The target is a fungal riboflavin kinase: MTERQLIVGPETVEKPYPVYLKGEITKGFGRGSRELGVPTANLPQDVADSAASVLETGVYYGWARACHTDKVYPMVMSYGWNPFYKNEKRSAEVHLINTFPEDFYGEELRVIVLSYIRPELNYTTLDALIKDIMFDIEVSKHSLEREDYLKYSKDDFFKD

Our starting binder is a nanobody: ELQLVESGGGLVQAGGSLTVSCAASGDISRLLIMGWSRQAPGKERELVAEIDSYGNTDYADTVKGRFTISRDNAKNTLYLQMNSLKPEDTAMYYCAALVYHGFSTEDHWGQGTQVTVSG

Residues are numbered sequentially along each chain, not by an antibody scheme. Every structure and binding outcome here is a computer prediction, with nothing measured.

Let's begin with the site. The target offers a pocket lined by T40, V59, V76, M77, S78 and I133, with E93 alongside. Flanking it are the target's loop from F29 to R34 and its stretch from L121 to L129, which runs into a helix. The binder's CDR3 places F103 in the pocket and reaches both flanks, while CDR1 and CDR2 meet the target around T124.

## Design 1

We start with R30→Y in CDR1, and S104→I and T105→N in CDR3. R30 only grazes target E120, S104 rests on target F29 and hydrogen-bonds to E93, and T105 pairs its backbone with that of target R31.

The trio is predicted to weaken binding greatly, so the starting nanobody remains our incumbent, the best so far. The variant cannot be placed reliably. Isoleucine's inability to copy serine's hydrogen bond is one possible cause.

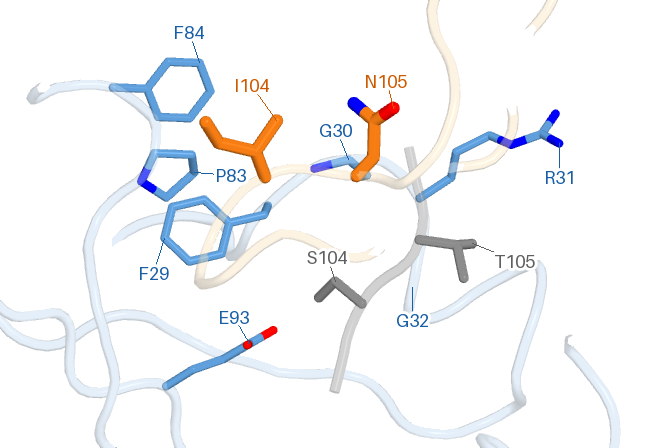
T105→N and S104→I are overlaid on the earlier pose near target F29, R31 and E93, with old side chains gray, new ones orange and target residues blue. Each close-up shows one of several predicted models, with close polar atoms joined by dashes; only those that persist from model to model count as bonds in the text.

## Design 2

Next come L32→I, G102→Y and D107→E. L32 lies along target Y123 to L126, G102 skims target S78, E93, L129 and I133, and D107 forms a salt bridge with target R31.

Predicted binding weakens, and we keep the incumbent. No dependable complex emerges, though a tyrosine ring may be too bulky for the glycine's place beside the pocket.

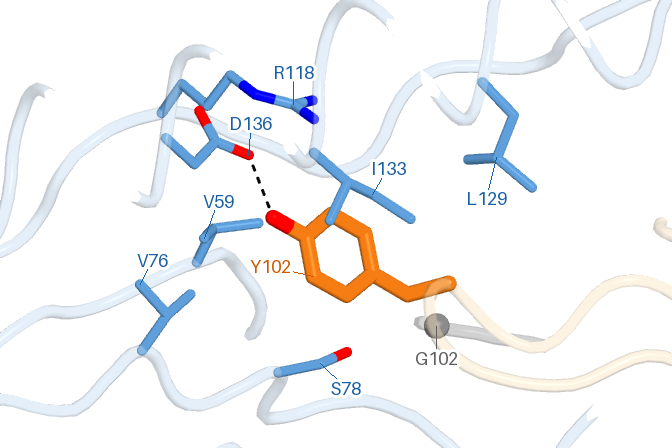
G102→Y is shown with target S78, L129 and I133.

## Design 3

Now consider three conservative mutations: R30→K, Y100→W and D107→E. R30 brushes target E120, and D107 pairs with target R31. Y100 hydrogen-bonds to the target backbone at L121 and Y123 while leaning on N122, Y123 and L129.

Together they are predicted to weaken binding sharply, and we drop them. The new geometry is uncertain, but tryptophan is larger than tyrosine and lacks its hydroxyl, which could spoil that fit.

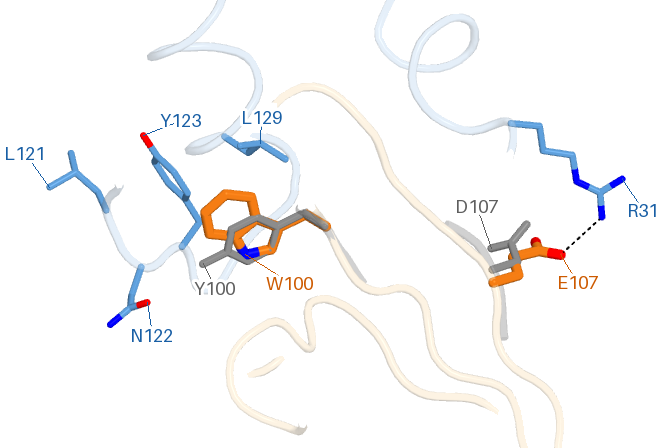
Y100→W and D107→E appear with target R31, L121 and Y123.

## Design 4

Here we change charges with D27→R, S104→D and D107→Y. D27 hydrogen-bonds to target N87, S104 to target E93, and D107 bridges to target R31.

The prediction is weaker binding, so the incumbent stays. R27 keeps the bond to target N87 and touches P83, D104 bonds to target F29 and T40, and binder H101 gains bonds to target S91 and E93. However, D104 puts a negative charge beside target E93, and Y107 has no stable partner. The repulsion may outweigh the added bonds.

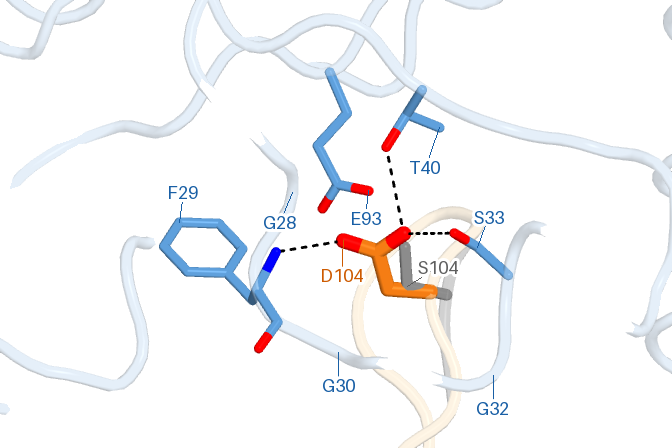
S104→D sits among target F29, T40 and E93.

## Design 5

This design combines Y54→F, L98→I and Y100→T. Y54 bonds to target T124 and touches T125, L98 just reaches target R31 and L126, and Y100 holds the target backbone at L121 and Y123.

The combination is expected to weaken binding and is set aside. We have no trustworthy structure, but threonine is probably too short to replace Y100.

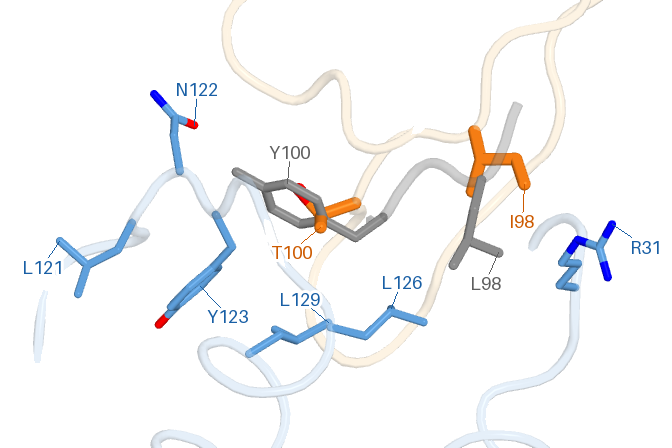
Y100→T and L98→I are drawn with target Y123, L126 and L129.

## Design 6

What about S104→R alone? The serine touches target F29 and bonds to E93.

Predicted binding is about unchanged, and serine stays. Arginine lies against target G28 and E93 without the hydrogen bond. Elsewhere, binder S53 settles against target T124, and binder D107 loses its salt bridge. So a long side chain can fit here, perhaps because its positive charge suits the neighboring acid.

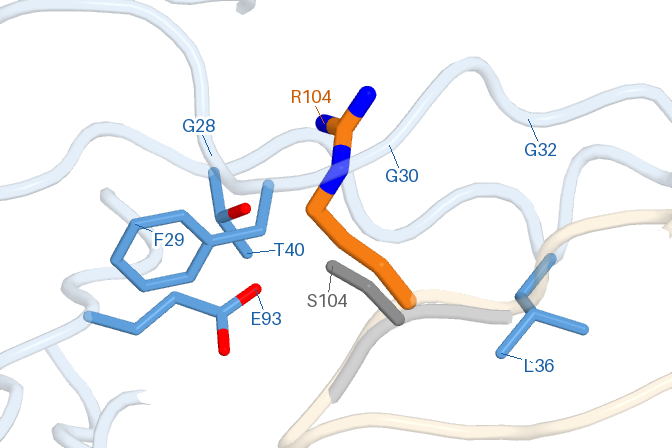
S104→R is shown beside target G28 and E93.

## Design 7

We move to CDR2 for D52→E. The aspartate has no lasting contact with the target.

This mutation is predicted to strengthen binding, giving us a new incumbent. E52 now touches target T125, although binder Y54 loses that contact and binder D107 loses its bridge to target R31. The extra methylene probably supplies the reach that aspartate lacks.

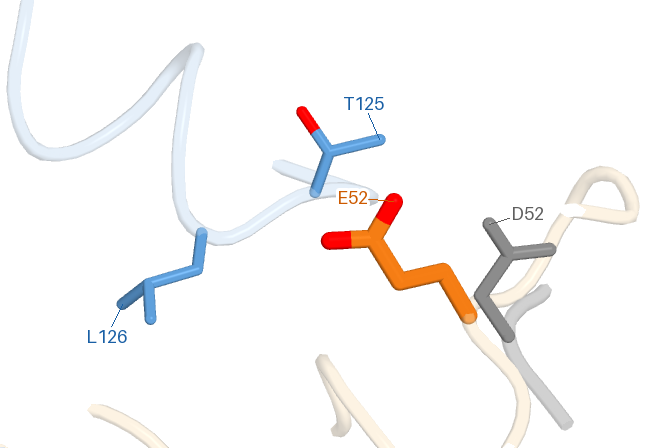
D52→E appears next to target T125 and L126.

## Design 8

With E52 in place, we try S53→K, L98→S and S104→L. S53 touches target T124, and L98 rests against target R34 and L126. S104 contacts target F29 and bonds to G30, T40 and E93.

Binding is predicted to weaken severely, so none is kept. Without a reliable pose, we can only suspect the loss of nonpolar bulk at binder position 98 and of polar bonds at 104.

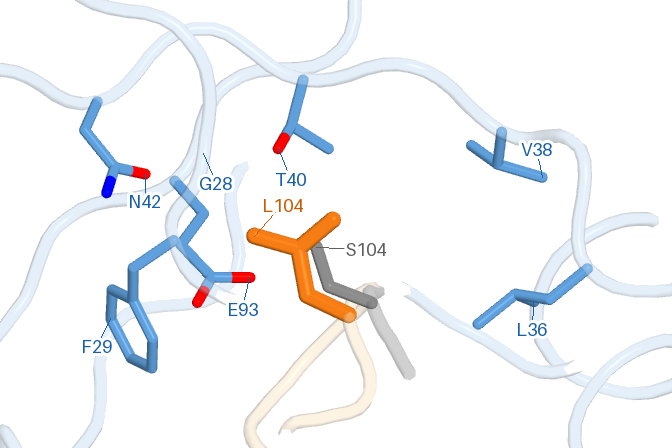
S104→L is drawn with target F29, T40 and E93.

## Design 9

E106→T changes a CDR3 residue that lightly brushes target G32 and F84.

It makes little difference to predicted binding, and the incumbent holds. Threonine has similarly faint contact with target F29 and G30, so neither side chain seems to contribute much here.

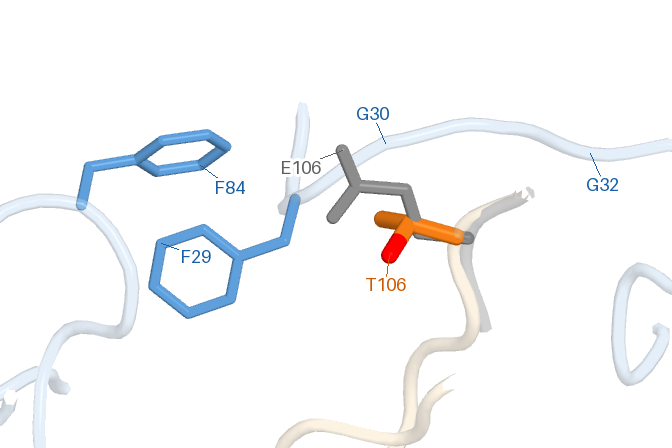
E106→T is shown near target F29, G30, G32 and F84.

## Design 10

Staying in CDR3, we take L98→I, F103→R and S104→R. L98 meets target R34 and L126, F103 fills the pocket, and S104 bonds to target G30, T40 and E93.

The set is predicted to weaken binding drastically and is discarded. Its placement is unresolved. Since S104→R alone is tolerated in the starting nanobody, suspicion falls on F103→R, which would bury a charge among largely nonpolar side chains.

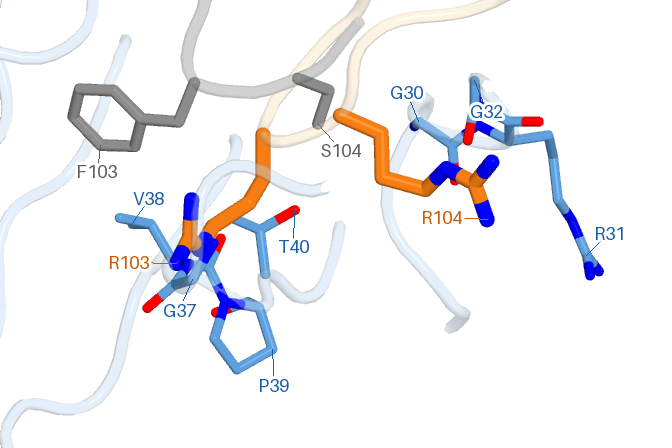
F103→R and S104→R are overlaid on the earlier pose near target G30, V38 and T40.

## Design 11

Now S53→G and Y54→D accompany E106→T. S53 and Y54 both lean on target T124, while E106 grazes target G32 and F84.

Predicted binding strengthens, and all three enter the incumbent. G53 makes a backbone-to-backbone hydrogen bond with target T124, D54 touches target T125, and T106 lies against target F29 and G30. Binder T105 loses contact with target L36. Glycine's flexibility may help CDR2 settle, but we cannot separate the contributions.

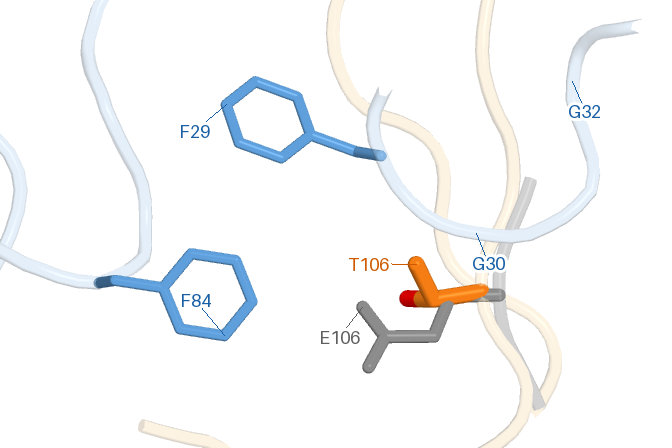
E106→T appears with target F29 and G30.

## Design 12

From there we make L31→T, G53→D and S104→L. L31 skims target Y123 and T124, G53 has its backbone bond, and S104 bonds to target F29 and E93.

These are predicted to weaken binding greatly, so the incumbent stands. T31 has no stable contact, D53 touches target T124 without the backbone bond, and L104 presses on target T40 and E93. Binder Y100 gains contact with target N122 but loses its bond to L121. Lost hydrogen bonds and a greasy side chain against an acid are plausible costs.

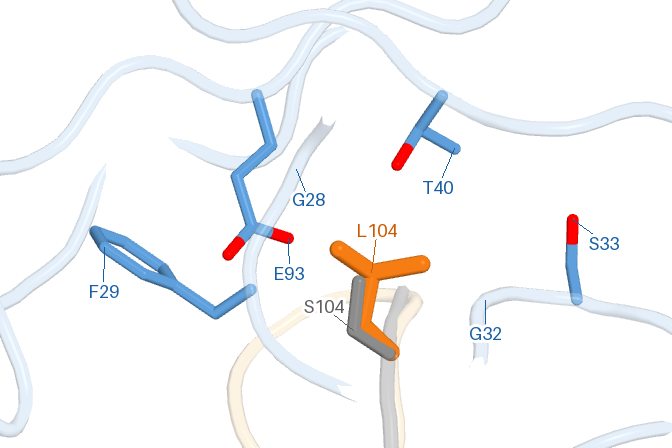
S104→L is shown among target F29, T40 and E93.

## Design 13

Next are D54→Y, G102→N and T105→N. D54 touches target T125, G102 lies loosely beside the pocket, and T105 pairs with the backbone of target R31.

Modelled binding becomes far weaker, and we keep none of them. No credible pose is available. Both asparagines occupy positions also changed in earlier losing designs, so crowding at 102 or a disturbed backbone at 105 could be responsible.

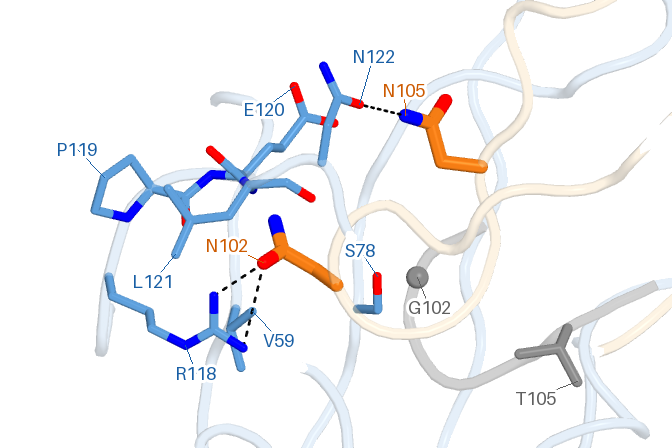
G102→N and T105→N are drawn with target V59, S78 and L121.

## Design 14

D58→N removes a charge from a CDR2 residue with no regular target partner.

Predicted binding stays about level, and the mutation is not adopted. Asparagine finds no partner either, consistent with a position outside the interface. Binder T106 slips away from target F29.

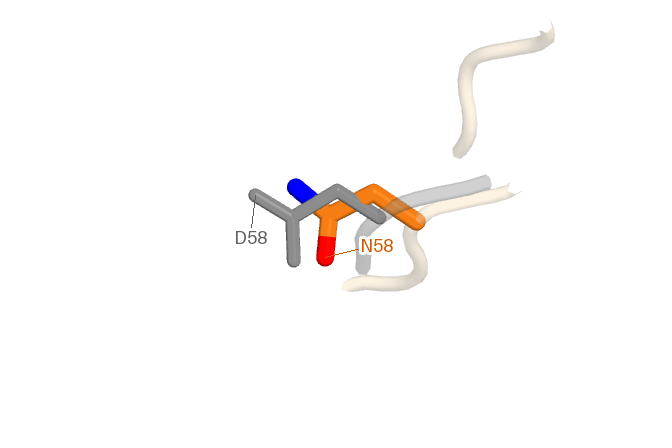
D58→N is shown with no target residue close enough to draw.

## Design 15

D58→N returns alongside I28→T and N56→R. None of the three original residues keeps contact with the target.

The result is predicted to strengthen binding and becomes the incumbent. R56 forms a salt bridge with target D127, while T28 and N58 remain unengaged. Further bridges link binder D27 to target K86 and binder E50 to target R34, which binder L98 also touches. T106 again leaves target F29. R56 is the likeliest contributor, though it is never tested alone.

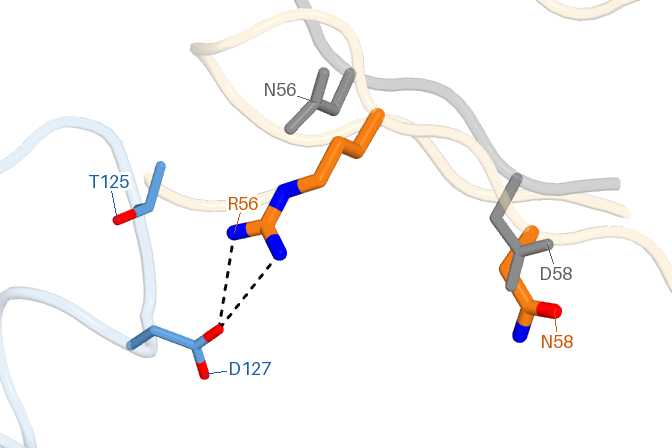
N56→R and D58→N appear with target T125 and D127.

## Design 16

Two reversions, E52→D and R56→N, come with T105→V. E52 now bonds to the backbone of target L126, and R56 pairs with target D127. T105 bonds to the target backbone at R31, G32 and R34 and touches L36.

Binding is predicted to remain much the same, so the incumbent continues. D52 touches target T125, N56 loses its partner, and V105 keeps only the bond to target R31. Binder E50 and L98 release target R34, and binder L32 leaves target T124. New links may compensate: binder D54 bonds to target T124, and binder D107 bridges to target R31. Apparently E52 and R56 are not indispensable.

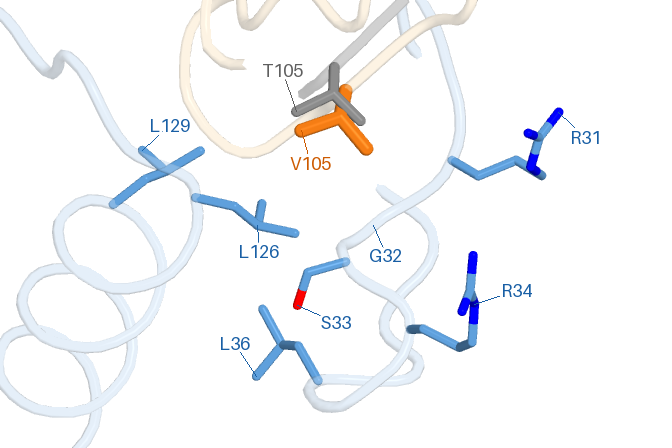
T105→V is shown beside target R31, G32, R34 and L36.

## Design 17

Now take D27→E, F103→S and D107→Q. D27 bridges to target K86, F103 occupies the pocket, and D107 touches target G32 and bonds to S33.

The mutations are predicted to weaken binding markedly and are rejected. We cannot trust any pose, but serine would probably leave much of the pocket empty.

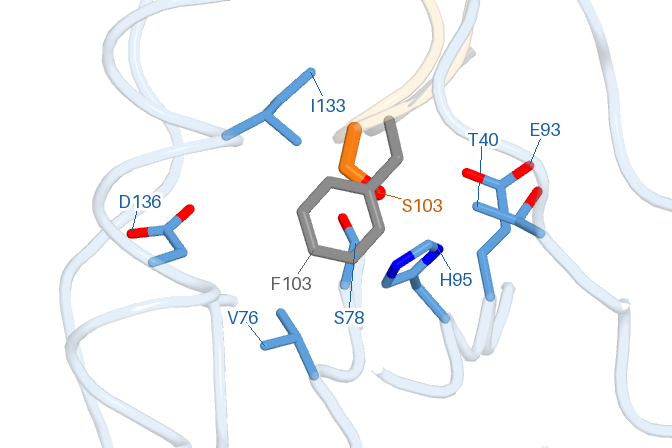
F103→S is drawn with target T40, V76, S78 and I133.

## What the predictions favor

The overall best is design 15, predicted to bind far more strongly than the start. It carries I28→T, D52→E, S53→G, Y54→D, N56→R, D58→N and E106→T.

Here is its sequence: ELQLVESGGGLVQAGGSLTVSCAASGDTSRLLIMGWSRQAPGKERELVAEIEGDGRTNYADTVKGRFTISRDNAKNTLYLQMNSLKPEDTAMYYCAALVYHGFSTTDHWGQGTQVTVSG

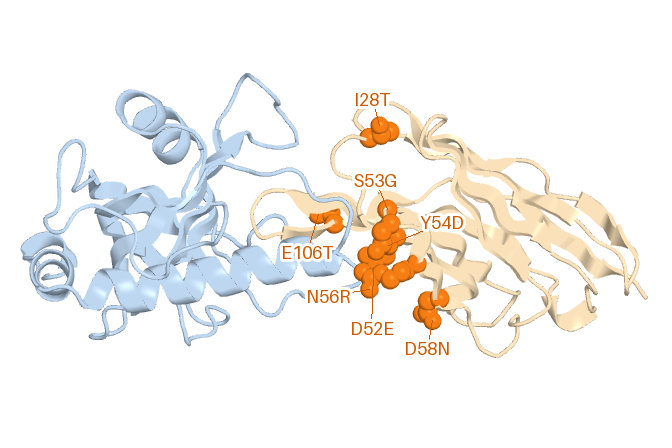
The final complex shows the target in pale blue, the binder in pale orange, and side chains that differ from the start as orange spheres.

The predictions favor a CDR3 with phenylalanine at 103 for the pocket, tyrosine at 100 for the target backbone, and glycine at 102. Binder leucines 32 and 98 cover target L126, while binder residues 104 to 107 follow the target's F29 to R34 loop. Position 104 suits serine and tolerates arginine.

The predicted gains all involve CDR2. They favor glutamate's reach at 52 and, less certainly, glycine at 53 beside target T124 and a positive charge at 56 facing target D127.

They disfavor charged or small residues at binder position 103, replacements at 100 or 102, and acidic or aliphatic side chains at 104, next to target E93. Each of those warnings comes from mutations made in combination, so treat it as an inference.